Designing a nanobody against ribosomal protein bS6

The starting design is a nanobody that sits against the beta sheet of bS6, a small ribosomal subunit protein from Chloroflexota. Its CDR3 loop pairs backbone to backbone with the target strand carrying Phe95 and Arg97, with salt bridges to the target's Glu81 and Glu99. CDR1 hydrogen-bonds to the target's Arg92, and CDR2 rests on the face of the sheet. All structures and outcomes here come from computation, with nothing measured in the laboratory.

Target: MSKNRIYELTVLIHPQLEEDARKQLVEQITKMVSVGEGADEQIAVTHWGSRSMAYEIKNSREAYYVYFEGPMDGSKIREVERQFTYNDDILRYLFVRKED

Starting design: QVQLVESGGGLVQAGGSLRLSCAASGLIFSINAIGWFRQAPGKEREFVAAIVLGVTLSYADSVKGRFTISRDNSKNTQYLQMNSLKPEDTAVYYCAAVTSSRVSLRGDYDYWGQGTQVTVSS

Backbone model:
């Protein structure tokens, strides 16, 4: 199973999450999707900041948008999705697999 | 669980414009991305444009600068504004939706509309 595919991951974080906790969450996400030790640095992280959503999620119509791009371990994505589902601070997410 | 209906296709002269609509209904809260594809006779279906999570726009190189995707949240409708149309843009245009948590923007989407014909005459 290949673990070297390039993905884009967009995560919508609850705007009530404090800045330090959000920073820790972003670091945790980077580690969860990385292909191995030291691969965190191959993940480019872009903070798009607070934006309106099309509809309300968990009592918010706004979210803090964070974008991750880089090599991700496709075999870990199902477990990452499960962990995102249990995290009340994550409102929504989408993995986009880039062209082979 | 999601239904998509395209409209706005037709015949237009080269250099002209058309605006396609994709109206969504059903479990619309589950939609993570809307994409536009097109298929000309005898060719494979090809990616045109997508809007991801309502904010991230992606375009095929062949349409960049000419086509614009947008959304009207009040009507659950996505639009494809097509300007500077060329005969090679002639195709059936489809909108498609992703409801899963993973997508390849050029791959198979979960739900598809019926298509709308766009014909660009020289």
């Amino acid at each position: 199973m290949s673990k070297n595919r390039i993905y884009e991951l967009t995560v919508l974080i609850h705007p009530q999450l404090e800045e330090d906790a959000r920073k820790q969450l972003v670091e945790q996400i980077t580690k969860m999707v990385s292909v191995g030790e030291g691969a965190d640095e191959q993940i480019a992280v872009t903070h798009w900041g607070s934006r309106s959503m099309a509809y309300e999620i968990k009592n918010s119509r706004e979210a803090y948008y964070v974008y991750f791009e880089g090599p991700m371990d496709g075999s870990k994505i199902r477990e990452v999705e499960r962990q995102f589902t249990y995290n009340d601070d994550i409102l929504r997410y989408l993995f986009v697999r880039k062209e082979d | 669980q999601v239904q998509l209906v395209e409209s706005g296709g037709g015949l237009v002269q080269a250099g002209g414009s058309l605006r396609l609509s994709c109206a969504a209904s059903g479990l619309i809260f589950s939609i993570n991305a809307i994409g536009w594809f097109r298929q000309a006779p005898g060719k494979e279906r090809e990616f045109v444009a997508a809007i991801v999570l309502g904010v991230t726009l992606s375009y095929a190189d062949s349409v960049k600068g000419r086509f614009t995707i947008s959304r009207d949240n009040s009507k659950n409708t996505q639009y494809l504004q097509m300007n500077s149309l060329k005969p090679e843009d002639t195709a059936v245009y489809y909108c498609a939706a992703v409801t899963s948590s993973r997508v390849s923007l050029r791959g198979d989407y979960d739900y598809w509309g019926q298509g709308t014909q766009v014909t660009v005459s020289s």

Numbering runs sequentially along each chain, without an antibody scheme. Every mutation is in the nanobody, and each design is compared with the parent sequence, the best so far.

1. What does L105F do in CDR3? Prediction: The design is expected to be a weaker binder. The nanobody's Leu105 packs against the target's Val96, but with phenylalanine there is no reliable pose. The rigid ring may fit this small hydrophobic contact less well.

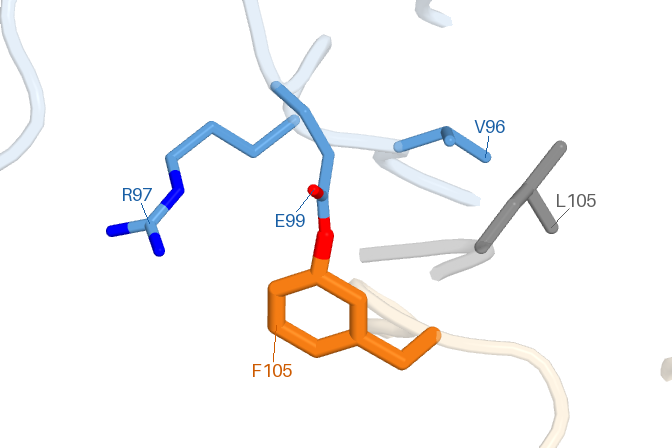
L105F near the target's Val96, Arg97 and Glu99, with the old side chain gray, the new one orange and target residues blue. Throughout, dashed lines are the polar contacts of just the one model drawn; only those that persist from model to model count as bonds in the text.

2. How does R102F, also in CDR3, fare? Prediction: Expected binding is about the same. Arginine forms a salt bridge with the target's Glu81 but lies near the like-charged Arg78. Phenylalanine keeps the packing on the target's Ile77 and Phe95 and adds Tyr7 and Arg97, perhaps offsetting the lost bridge. The parent sequence stays.

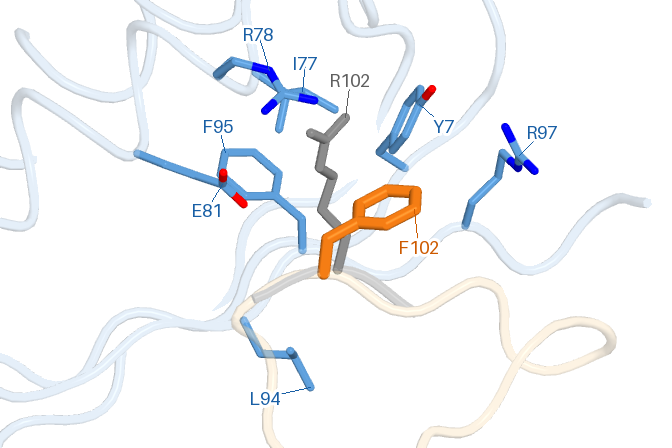
R102F among the target's Tyr7, Ile77, Glu81 and Phe95.

3. What happens with F29Y/N32R/L105F, across CDR1 and CDR3? Prediction: A much weaker binder is expected, with no dependable pose. In the parent, Phe29 packs on the target's Tyr55 and Asn32 hydrogen-bonds to its Arg92. Arginine at 32 could repel Arg92, although L105F is already unfavorable alone.

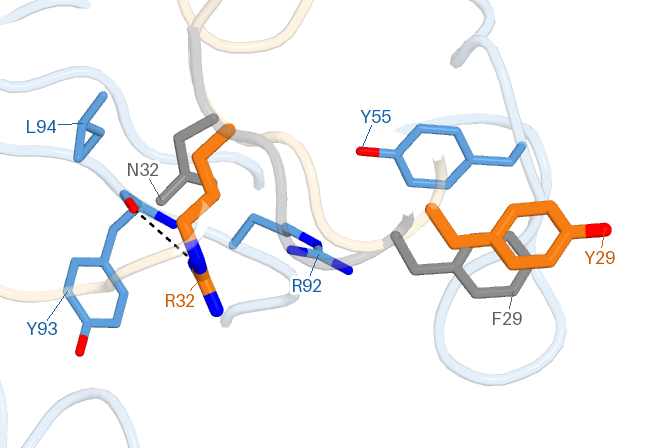
N32R and F29Y near the target's Tyr55, Arg92 and Leu94.

4. What is the effect of S30V in CDR1? Prediction: The design is expected to bind about as well as its parent and is not kept. Both serine and valine only graze the target's Arg92. A new contact between the nanobody's Val52 and the target's Val96 brings no clear benefit.

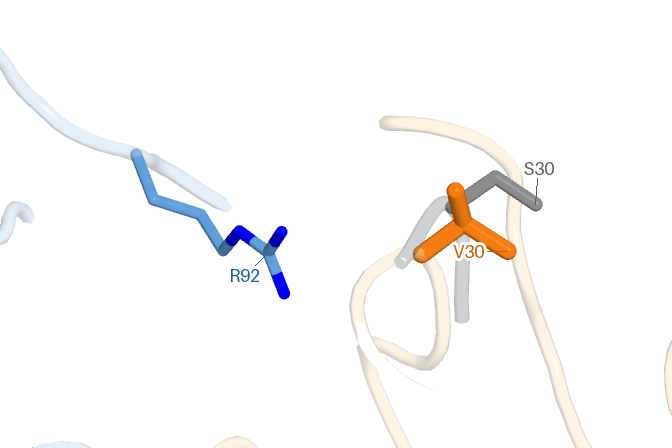
S30V beside the target's Arg92.

5. What about N32D/V55N/S104G, one mutation in each CDR? Prediction: This is expected to be a far weaker binder, and its placement is uncertain. Val55 packs on the target's Arg51 and Tyr65, which polar asparagine may do poorly. Aspartate changes the hydrogen-bonding partner of the target's Arg92, and glycine may loosen CDR3. Their effects cannot be separated.

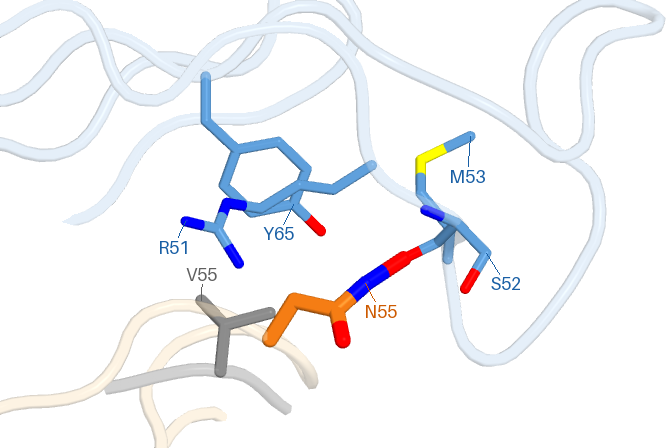
V55N near the target's Arg51 and Tyr65.

6. How does CDR3 respond to R102G/L105P? Prediction: Expect a weaker binder, with no settled pose. Glycine removes the side chain that meets the target's Ile77, Glu81 and Phe95, while proline replaces the leucine on its Val96. Both could also distort the loop's backbone pairing.

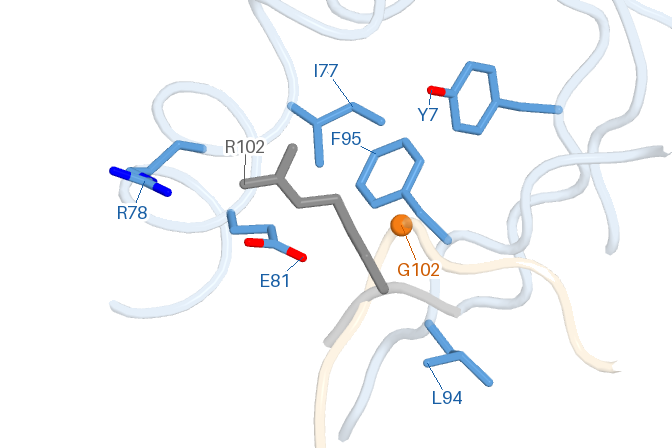
R102G near the target's Ile77, Glu81 and Phe95.

7. What follows from L53S/V103Y/R106F in CDR2 and CDR3? Prediction: The design is expected to be a weaker binder and cannot be placed reliably. Serine shortens a side chain that packs on the target's Thr10, Arg92 and Leu94. Tyrosine adds bulk against its Leu94 and Val96, and phenylalanine cannot form the Glu99 salt bridge. Any of these could contribute.

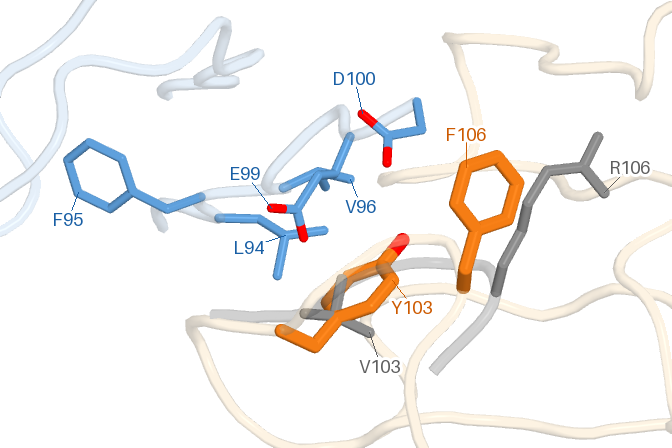
V103Y and R106F near the target's Leu94, Val96 and Glu99.

8. And L53I/Y109M, in the same two loops? Prediction: A weaker binder is expected, without a trustworthy pose. The nanobody's Tyr109 has no steady target contact, whereas Leu53 lies against the sheet. Isoleucine's different branching may spoil that fit, though an indirect effect of Y109M remains possible.

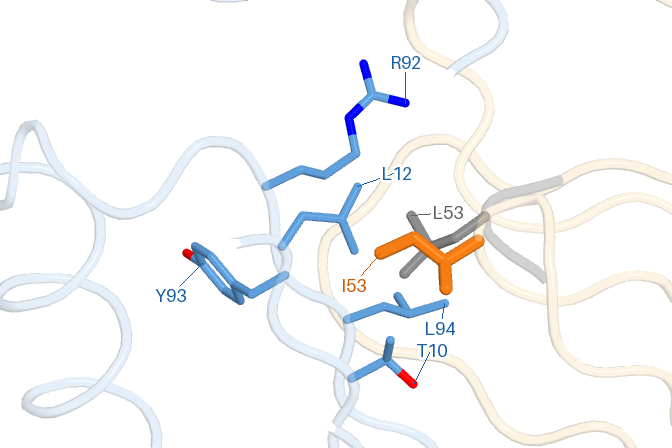
L53I near the target's Thr10, Arg92 and Leu94.

9. What does S101D do in CDR3? Prediction: It is expected to make a weaker binder. Ser101 hydrogen-bonds to the target's Glu81, packs on Tyr93 and pairs with the Phe95 backbone. With aspartate the pose becomes uncertain, plausibly because a hydroxyl donor gives way to a negative charge that repels Glu81.

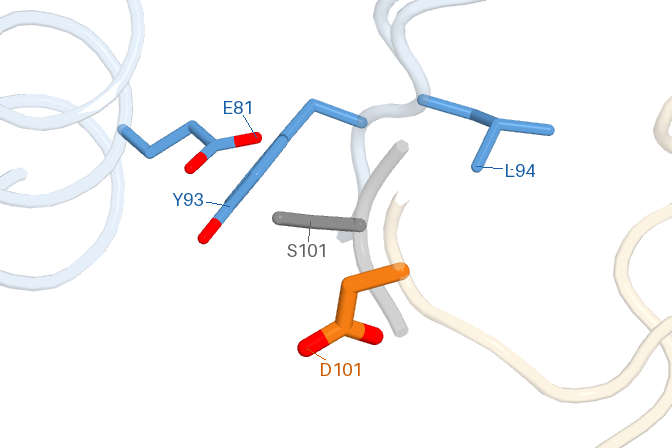
S101D near the target's Glu81 and Tyr93.

10. How does V98L, early in CDR3, compare? Prediction: The design is expected to be a stronger binder and becomes the parent sequence. Neither side chain steadily touches the target, so the effect may come through loop shape. The nanobody's Arg102 gains backbone hydrogen bonds to the target's Phe95 and Arg97, while Ser101 loses its contacts with Tyr93 and Phe95, and Val103 leaves Leu94.

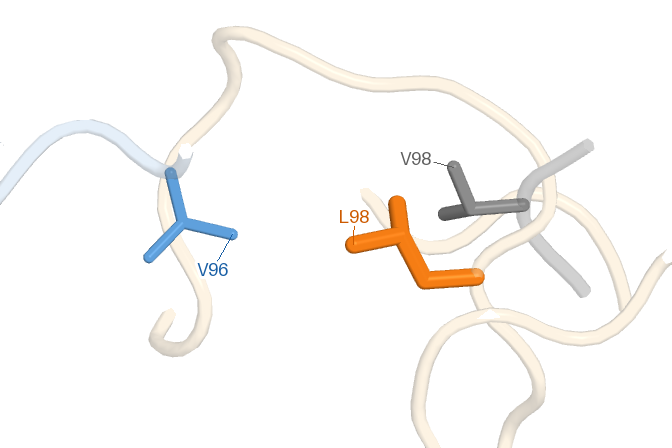
V98L with the target's Val96.

11. What about I34M in CDR1? Prediction: A much weaker binder is expected, with no convincing pose. Ile34 has no steady target contact, so the interface offers no explanation. This position usually faces a nanobody's core and may support the loop.

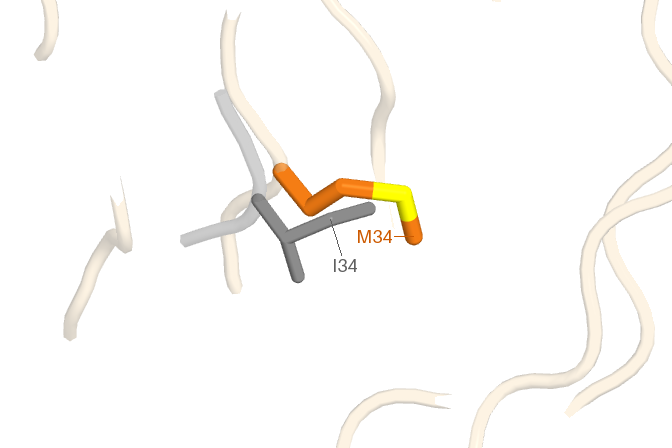
I34M, with no target residue close enough to draw.

12. What comes of F29S/L57I/V103G, spread over all three CDRs? Prediction: Expected binding is essentially unchanged, so the parent stays. Ser29 retains the packing on the target's Tyr55 and the backbone bond to Arg92, while position 57 still makes no steady contact. Gly103 pairs with the target's Phe95 and Arg97, suggesting that its backbone does much of the work.

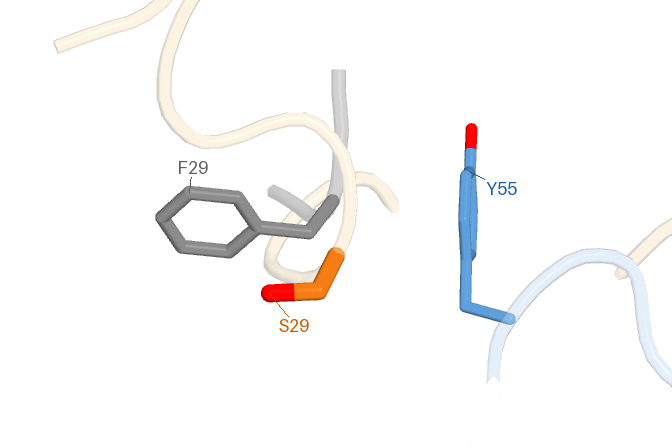
F29S beside the target's Tyr55.

13. How does F29S/S101T/R102V fare in CDR1 and CDR3? Prediction: This is expected to be a much stronger binder, and it becomes the parent sequence. Thr101 keeps the hydrogen bond to the target's Glu81 and restores the Tyr93 packing and Phe95 pairing. Val102 gives up the salt bridge and simply packs on Phe95, while Val103 regains the target's Leu94 and Val96. Ser29 stays on the target's Tyr55. Threonine and valine favor extended backbones and may steady the pairing, but no mutation is isolated.

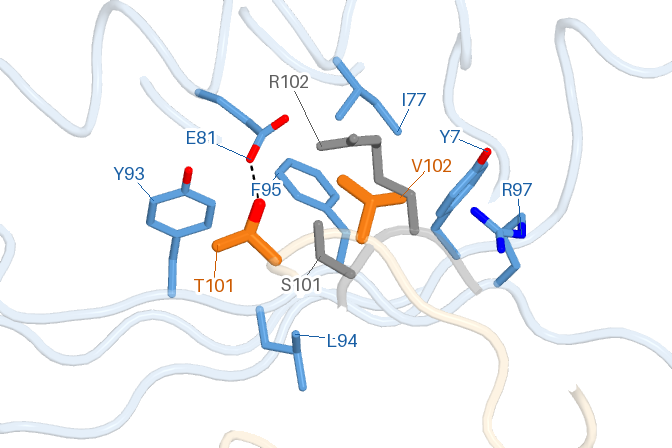
R102V and S101T near the target's Glu81, Tyr93 and Phe95.

14. What happens with N32D/T56G/V103F, again one per CDR? Prediction: Expect a far weaker binder, with no reliable placement. Phenylalanine may crowd the target's Leu94 and Val96, where valine fits. However, aspartate also replaces the asparagine bonded to its Arg92, and glycine may loosen CDR2, where Thr56 only brushes the sheet.

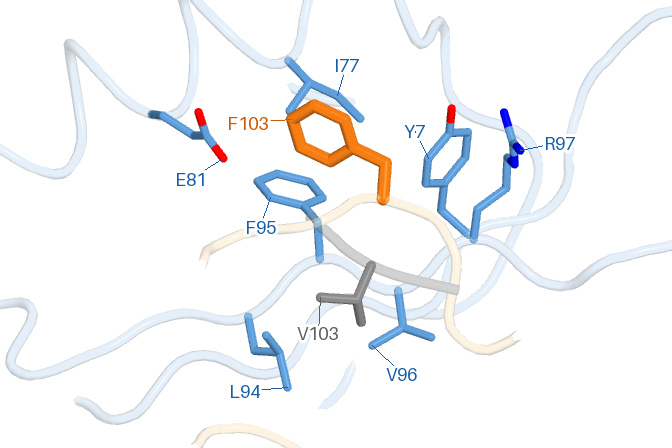
V103F near the target's Leu94, Phe95 and Val96.

15. What about N32D/V102R in CDR1 and CDR3? Prediction: The design is expected to be a much weaker binder, its pose unresolved. Arginine replaces the compact valine on the target's Phe95, yet earlier parents accommodate it. Every design with N32D fares badly, so aspartate may be a poor substitute despite the nearby positive Arg92, though it is never tried alone.

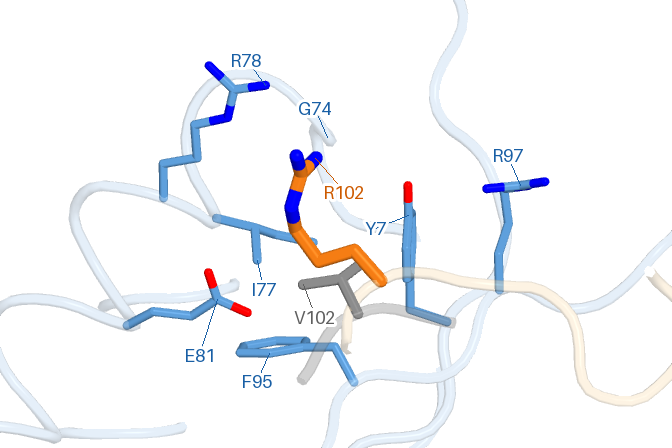
V102R near the target's Ile77, Arg78, Glu81 and Phe95.

16. How does L53S/V102M, in CDR2 and CDR3, compare? Prediction: A far weaker binder is expected, and no clear pose emerges. Serine removes the leucine's hydrophobic packing on the target's Thr10, Arg92 and Leu94, while methionine puts a longer, more flexible chain by its Phe95. Either could be responsible.

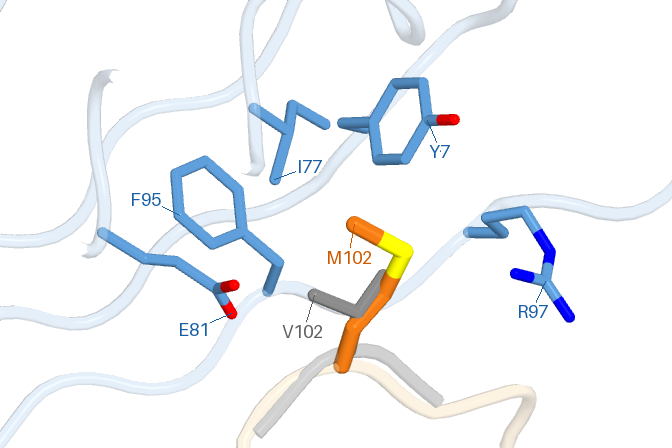
V102M near the target's Tyr7, Ile77 and Phe95.

17. What does A33V/S58K do in CDR1 and CDR2? Prediction: It is expected to give a stronger binder, which becomes the parent sequence. Neither original residue steadily contacts the target. Lys58 now forms a salt bridge with the target's Glu8, and Val33 lightly touches its Leu94, while the nanobody's Val55 loses contact with Arg51. The bridge is a plausible cause, though untested alone.

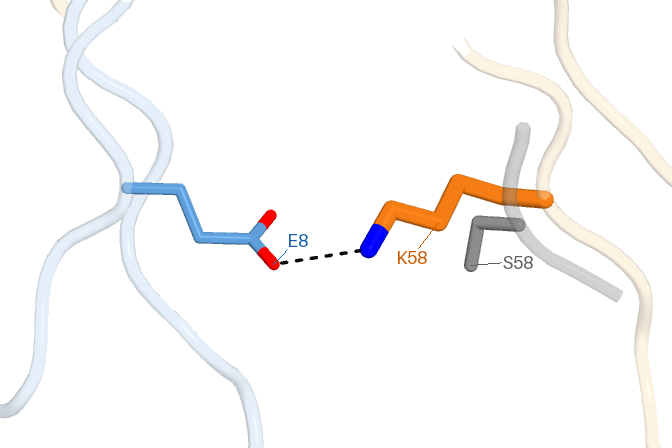
S58K beside the target's Glu8.

18. What is the effect of V102Y in CDR3? Prediction: The design is expected to be a weaker binder. Tyrosine keeps the packing on the target's Phe95, adds Ile77 and Tyr7, and hydrogen-bonds to Tyr7. These extra contacts do not explain the decline; valine may simply suit the extended backbone better.

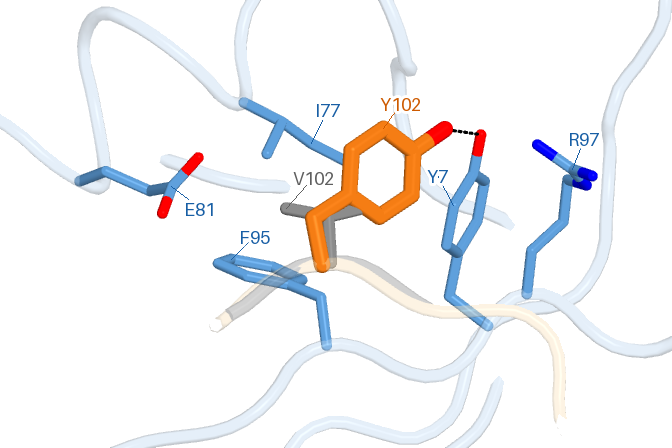
V102Y among the target's Tyr7, Ile77 and Phe95.

The best design overall carries F29S/A33V/S58K/V98L/S101T/R102V. Its interface is modelled with confidence, and it is expected to be a much stronger binder than the starting design.

Final design: QVQLVESGGGLVQAGGSLRLSCAASGLISSINVIGWFRQAPGKEREFVAAIVLGVTLKYADSVKGRFTISRDNSKNTQYLQMNSLKPEDTAVYYCAALTSTVVSLRGDYDYWGQGTQVTVSS

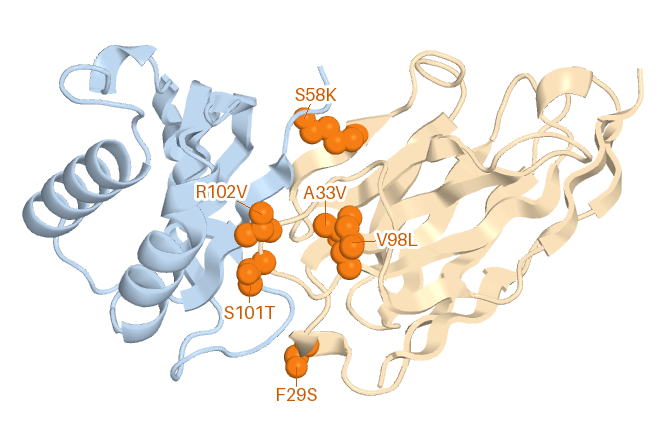
The final complex, with the target pale blue, the nanobody pale orange and the changed side chains as orange spheres.

What does this target want from a binder? The predictions favor a CDR3 that pairs with the target's backbone at Phe95 and Arg97. On the nanobody, that goes with a small hydroxyl side chain at 101 for the target's Glu81, compact valines at 102 and 103, and leucine at 98, apparently as indirect support. The favored design also keeps Leu105 on the target's Val96, Leu53 and Val55 on the sheet, and Asn32 and the CDR1 backbone on the target's Arg92. Positive charges at nanobody positions 58 and 106 meet the target's Glu8 and Glu99.

The predictions disfavor aspartate at nanobody position 101, methionine at 34, phenylalanine at 105 and tyrosine in place of Val102. Charged residues at 32, aromatic rings at 103 and replacements for Leu53 also look unfavorable, although they appear only alongside other mutations.